Researcher: The binder, a nanobody, covers a largely helical, aromatic-rich patch and an adjoining loop of its target, an antitoxin SocA-like Panacea domain-containing protein from Eubacteriales.

Target: MEKDFEKSLNPHLQKAIDDYVQGEKDSVSYLDCLWGEVYGSINSDLWSGCLTAEQADYLRKKYLYAQEQEPKMDMKL

Starting nanobody, numbered sequentially: QVQLQESGGGLVQAGGSLRLSCAASGSLSSMFSVGWYRQAPGKEREFVAGIFAGRYPIYADSVKGRFTISRDNDTVYLQMNSLKPEDTAVYYCAALRSPGSIRASSMDYWGQGTQVTVSS

A model of the two together, with the target as the first chain:
């Protein structure tokens, strides 16, 4: 389920997330680069005050760590 | 293929420090992540720290500010300061080829582990 603040992410961060999610689906060879774009964009928005520490942690856990959030259906084992 | 070998574990008093090393046989440059997991008796193996996408050090909340991960070529280090009894565990080096979950079950390569014991 998407949190309310996710509906108003900065466009740069939203694009990075969308590109990574699509790259996972497409099994692209540059997925590590897309991962880094999401991670860097989260950190930039945290540093600038656009995200709180709690919001940044939520996004990392949801999209990058896939450990303590509801994992995606085709999670690797 | 990559083989991982941990060293540097031991017994230390609370508040003390240890430095763990993980030597790789093979290149770590092709790995998405390399890092450290730990397992205390009766508990699941949990993420401690890792270097992700070849450049981002990431830490579990329980160790932030106390542990520092670093890499020098094909050796990964974990500097553990301000150790607490709850840090007692077998510490494993692990590597992951491609982005995915940081759950232990998702790791592609494991070392054999090194025991860290922190006495009160």
């Amino acid at each position: 389920m998407e949190k309310d603040f996710e509906k108003s992410l900065n466009p740069h961060l939203q694009k990075a997330i969308d590109d990574y999610v699509q790259g996972e689906k497409d099994s692209v060879s540059y997925l590590d680069c897309l991962w880094g774009e999401v991670y860097g964009s989260i950190n930039s928005d945290l540093w600038s005050g656009c995200l709180t520490a709690e919001q940044a942690d939520y996004l990392r856990k949801k999209y990058l760590y896939a450990q303590e959030q509801e994992p995606k259906m085709d999670m690797k084992l | 293929q990559v083989q991982l070998q941990e060293s540097g574990g031991g017994l230390v008093q609370a508040g003390g420090s240890l430095r763990l090393s993980c030597a790789a046989s093979g290149s770590l440059s092709s790995m998405f992540s390399v890092g450290w997991y730990r397992q205390a008796p009766g508990k699941e193996r949990e993420f401690v720290a890792g270097i992700f996408a070849g450049r981002y050090p990431i830490y579990a909340d329980s160790v932030k500010g106390r542990f520092t991960i670093s890499r020098d070529n094909d050796t990964v280090y974990l500097q553990m300061n301000s150790l607490k009894p709850e840090d007692t565990a077998v510490y494993y080096c692990a590597a992951l080829r491609s982005p995915g979950s940081i759950r232990a079950s998702s790791m592609d390569y494991w070392g054999q582990g090194t025991q860290v014991t922190v006495s009160s």

Modeller: All structures and outcomes here are computed, not measured. Initially, the nanobody's Phe32, Phe52, Ala53, Tyr56, Ile58 and Pro99 surround target Trp35, while CDR3 residues 101 to 103 meet target Tyr65, Ala66 and Gln67.

Researcher: How do you rate the nanobody mutations serine 98 to arginine, arginine 103 to glutamate and serine 106 to glycine, together?

Modeller: Positive for predicted affinity, so this becomes the working design. Arg98 gains a hydrogen bond to the backbone of target Val28. Glu103 only grazes target Gln67, whose backbone the arginine bonded, and position 106 has no lasting contact either way. No single mutation can take the credit.

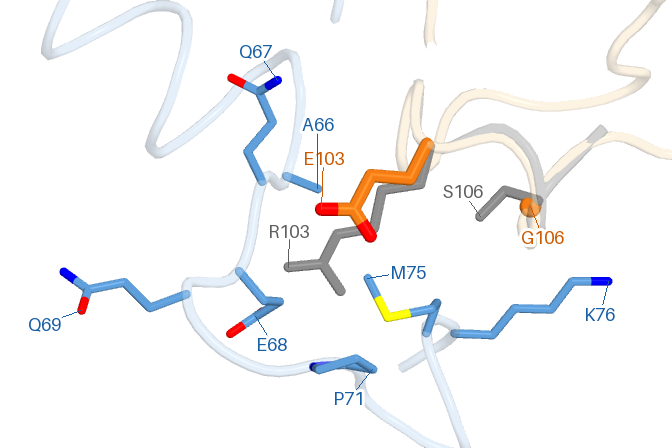
Arginine 103 to glutamate and serine 106 to glycine near target Ala66 to Gln69, with old side chains gray, new ones orange and target residues blue. These views use one predicted model apiece and draw its polar contacts as dashes; a bond that most other predictions lack is treated as absent in the text.

Researcher: What is the net effect of methionine 31 to isoleucine?

Modeller: A large predicted loss. Neither side chain holds the target, but the pose shifts, separating Ile58 from target Trp35 and breaking Arg98's bond. Branching near the backbone may reshape CDR1.

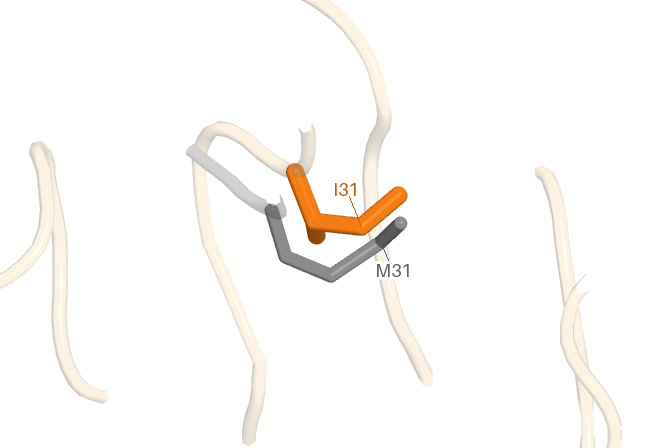
Methionine 31 to isoleucine, with no target residue close enough to draw.

Researcher: Does the phenylalanine 32 to asparagine variant retain less affinity?

Modeller: Yes, far less is predicted, and no reliable pose emerges. The ring lay against target Asp32 and Trp35, and a small polar amide probably cannot replace that broad surface.

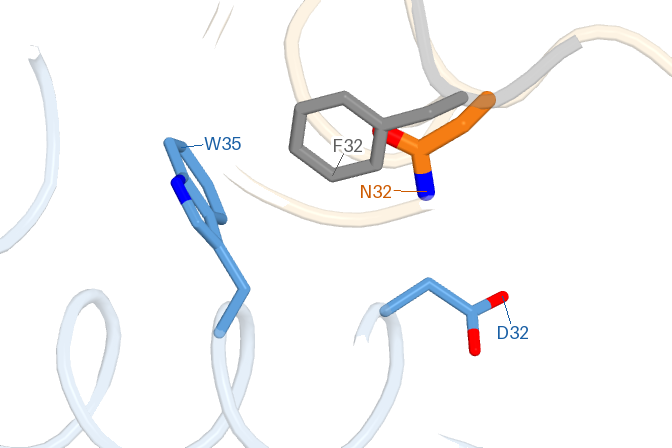
Phenylalanine 32 to asparagine, overlaid on the earlier pose beside target Asp32 and Trp35.

Researcher: What does alanine 53 to isoleucine do to the complex?

Modeller: It greatly weakens predicted binding, leaving the placement uncertain. Alanine's methyl group rests on target Trp35, presumably with no room for more bulk.

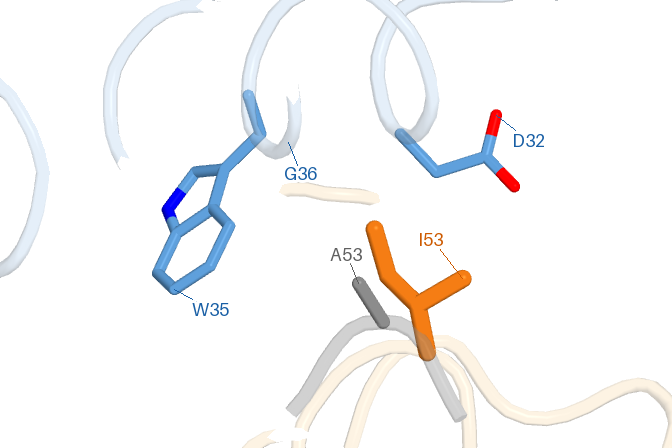
Alanine 53 to isoleucine, overlaid on the earlier pose near target Asp32, Trp35 and Gly36.

Researcher: Should glutamate 103 to threonine count as a gain?

Modeller: No, it is predicted to be about neutral, and glutamate stays. The faint touch on target Gln67 disappears, as does Ile58's contact with Trp35, suggesting that neither matters much here.

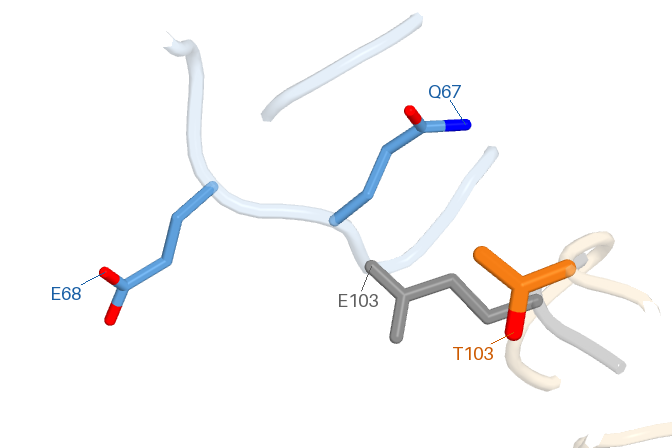
Glutamate 103 to threonine, near target Gln67 and Glu68.

Researcher: Is it beneficial to combine phenylalanine 32 to valine, arginine 98 to tyrosine and proline 99 to arginine?

Modeller: No, it is predicted to be very detrimental, with no dependable pose. The variant gives up the ring on target Trp35, the arginine that bonded Val28, and the proline nestled against Tyr20, Leu31, Asp32 and Trp35. Any of these could matter.

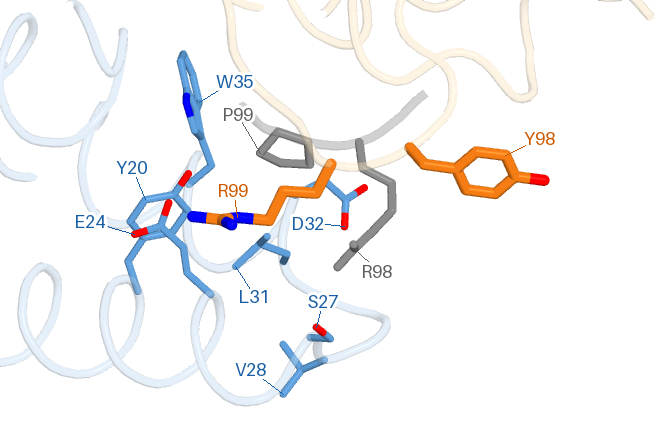
Proline 99 to arginine and arginine 98 to tyrosine, overlaid on the earlier pose near target Tyr20, Val28, Leu31 and Trp35.

Researcher: How do you rate leucine 96 to arginine?

Modeller: Positive in the prediction, and Arg96 joins the working design. Neither residue makes steady contact with the target, but Glu103 now hydrogen-bonds to target Gln67. The effect may be indirect, through the conformation of CDR3.

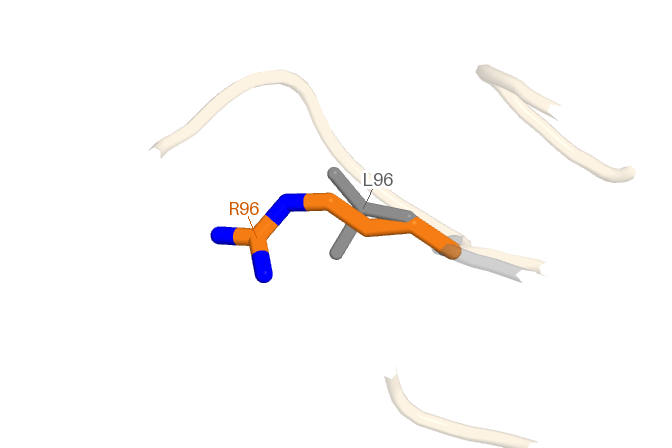
Leucine 96 to arginine, with no target residue within drawing range.

Researcher: What is the net effect of serine 33 to alanine, arginine 96 to leucine and glutamate 103 to arginine?

Modeller: A large loss in modelled binding. Positions 33 and 96 remain off the interface. Arg103 lies against target Gln67 and bonds its backbone, replacing glutamate's hydrogen bond. Those contacts do not explain the drop.

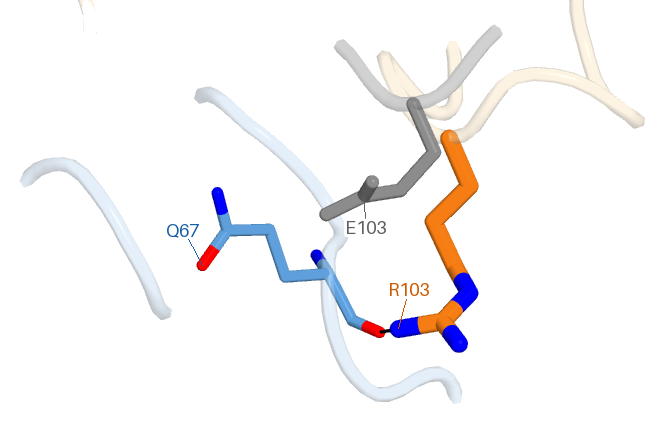
Glutamate 103 to arginine, beside target Gln67.

Researcher: Does tyrosine 56 to phenylalanine retain less affinity?

Modeller: Yes, much less is expected. The ring still meets target Trp35 and Tyr39 and adds Gly36, while Ser101 settles against Gln67. However, Glu103's hydrogen bond goes. The hydroxyl seems to matter, though it has no evident bonding partner.

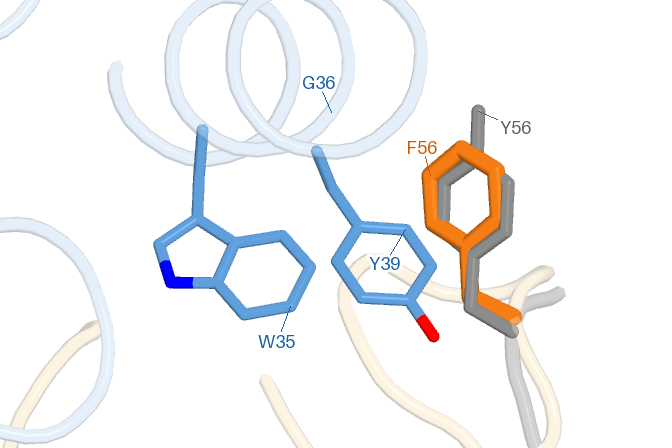
Tyrosine 56 to phenylalanine, beside target Trp35, Gly36 and Tyr39.

Researcher: What does glutamate 103 to arginine do alone?

Modeller: It sharply weakens the predicted complex. The bond to target Gln67 gives way to a glancing contact with Gln69. Since threonine was tolerated earlier, arginine's length or positive charge may be as much the problem as the missing bond.

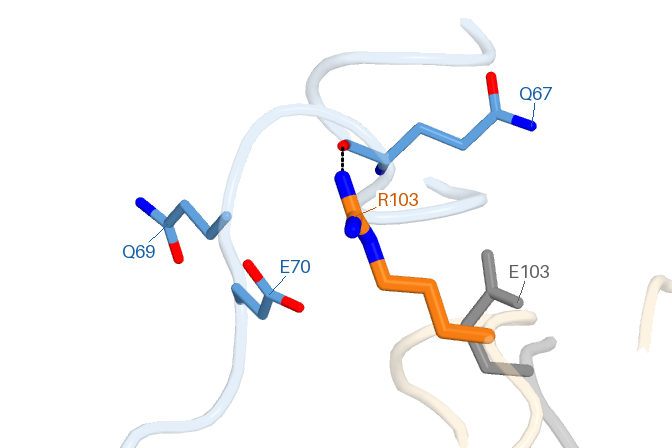
Glutamate 103 to arginine, near target Gln67, Gln69 and Glu70.

Researcher: Is proline 99 to isoleucine a gain-of-binding variant?

Modeller: No, predicted binding falls steeply. Isoleucine touches the same target residues, Tyr20, Leu31, Asp32 and Trp35, and the nanobody's Tyr56 even reaches Gly36. Contacts offer no explanation, but proline's ring restricts the backbone and may hold CDR3 in shape.

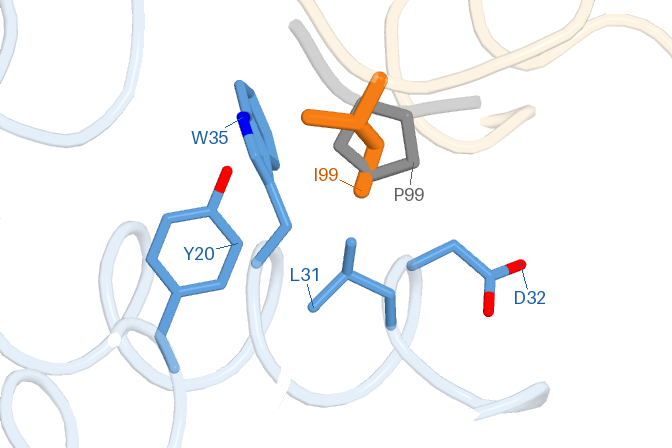
Proline 99 to isoleucine, against target Tyr20, Leu31, Asp32 and Trp35.

Researcher: Do phenylalanine 32 to tyrosine, proline 99 to glycine and isoleucine 102 to valine together benefit engagement?

Modeller: No, they are predicted to harm it badly, and no convincing pose forms. Two partners of target Trp35 change, and the side chain that lay on Tyr65 and Gln67 shortens. Added flexibility and thinner packing are both plausible causes.

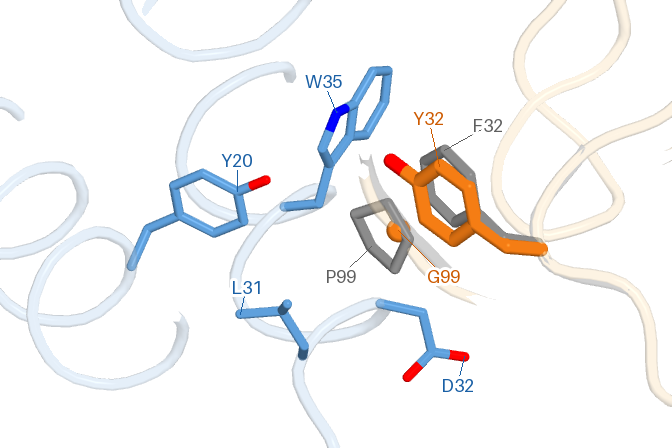
Phenylalanine 32 to tyrosine and proline 99 to glycine, overlaid on the earlier pose near target Tyr20, Leu31, Asp32 and Trp35.

Researcher: How do you rate phenylalanine 32 to lysine, tyrosine 56 to aspartate and isoleucine 102 to threonine?

Modeller: Strongly negative in the prediction, with the docking unresolved. Charged or polar groups replace side chains that covered target Trp35, Tyr39 and Tyr65. Burying such groups against aromatic rings is probably costly.

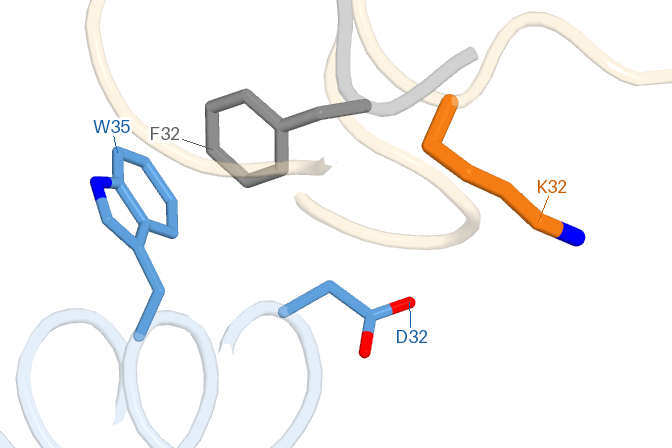
Phenylalanine 32 to lysine, overlaid on the earlier pose beside target Asp32 and Trp35.

Researcher: What is the net effect of phenylalanine 32 to tyrosine, serine 101 to glycine and isoleucine 102 to methionine?

Modeller: A large predicted loss, without a trustworthy pose. Ser101 only brushed target Tyr65 and Ala66, whereas Phe32 and Ile102 were well seated. An added hydroxyl, a looser loop or a reshaped side chain could each be responsible.

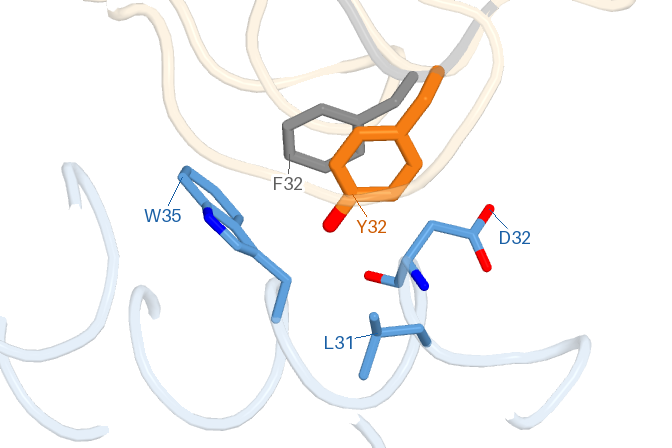
Phenylalanine 32 to tyrosine, overlaid on the earlier pose near target Leu31, Asp32 and Trp35.

Researcher: Does isoleucine 102 to leucine retain less affinity?

Modeller: Yes, far less is predicted, and the nanobody cannot be placed reliably. Ile102 rested on target Tyr65 and Gln67 and formed a backbone-to-backbone hydrogen bond with Tyr65. Leucine is the same size but branches farther out, so exact shape appears important.

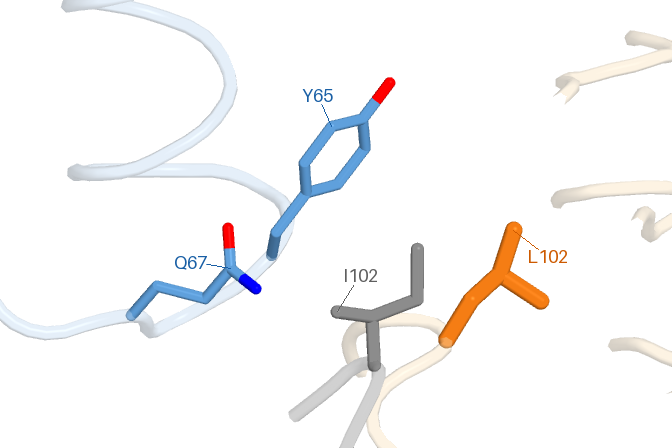
Isoleucine 102 to leucine, overlaid on the earlier pose beside target Tyr65 and Gln67.

Researcher: What do phenylalanine 32 to valine, tyrosine 56 to tryptophan and glycine 100 to asparagine do?

Modeller: They weaken modelled binding severely, leaving the pose in doubt. One partner of target Trp35 shrinks, another grows, and a side chain appears where glycine skimmed Leu64, Tyr65 and Ala66. Gaps or crowding could result.

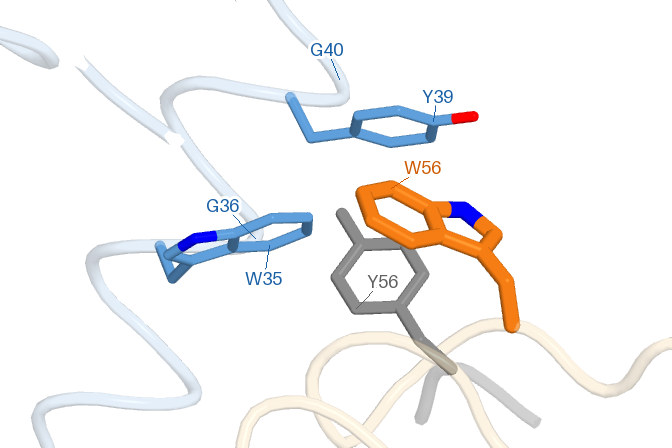
Tyrosine 56 to tryptophan, near target Trp35, Gly36, Tyr39 and Gly40.

Researcher: Do phenylalanine 32 to methionine, isoleucine 58 to asparagine and isoleucine 102 to methionine give a gain?

Modeller: No, a large loss is predicted, with no credible pose. Ile58 bridged target Trp35, Tyr39 and Tyr65, a setting that probably suits asparagine poorly, and flexible methionines may not reproduce the packing at 32 and 102. Their effects cannot be separated.

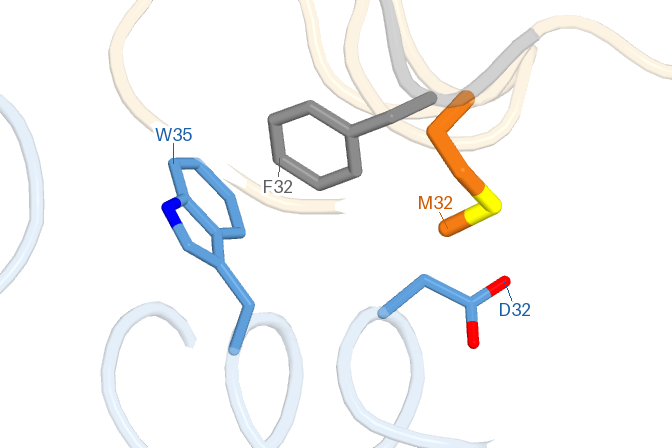
Phenylalanine 32 to methionine, overlaid on the earlier pose beside target Asp32 and Trp35.

Researcher: Which design is best overall?

Modeller: The one carrying Arg96, Arg98, Glu103 and Gly106. It is predicted to bind far better than the start, with moderate confidence in the interface.

Final sequence: QVQLQESGGGLVQAGGSLRLSCAASGSLSSMFSVGWYRQAPGKEREFVAGIFAGRYPIYADSVKGRFTISRDNDTVYLQMNSLKPEDTAVYYCAARRRPGSIEASGMDYWGQGTQVTVSS

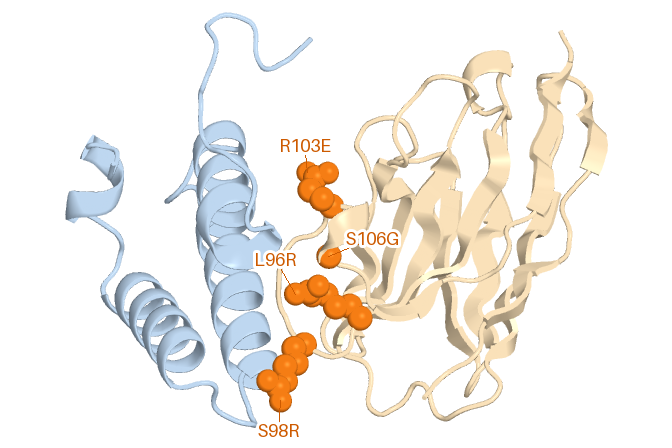
The whole final complex, with the target pale blue, the nanobody pale orange and side chains that differ from the start as orange spheres.

Researcher: What does this target want from a binder?

Modeller: The predictions favor a snug, largely nonpolar enclosure for target Trp35: aromatic Phe32 and Phe52, small Ala53, Tyr56 with its hydroxyl, Ile58 and rigid Pro99. Tyr56 and Ile58 also cover target Tyr39, although Phe52 was never varied and Ile58 never alone. At target Tyr65 and Gln67, they favor Ile102, with its backbone hydrogen bond, and Glu103. Away from the interface, Met31 and Arg96 are preferred.

They disfavor a small polar residue at 32, bulk at 53 and arginine at 103. Even mild-looking swaps at 31, 56, 99 and 102 are predicted to be costly, so keeping hydrophobic character is not enough.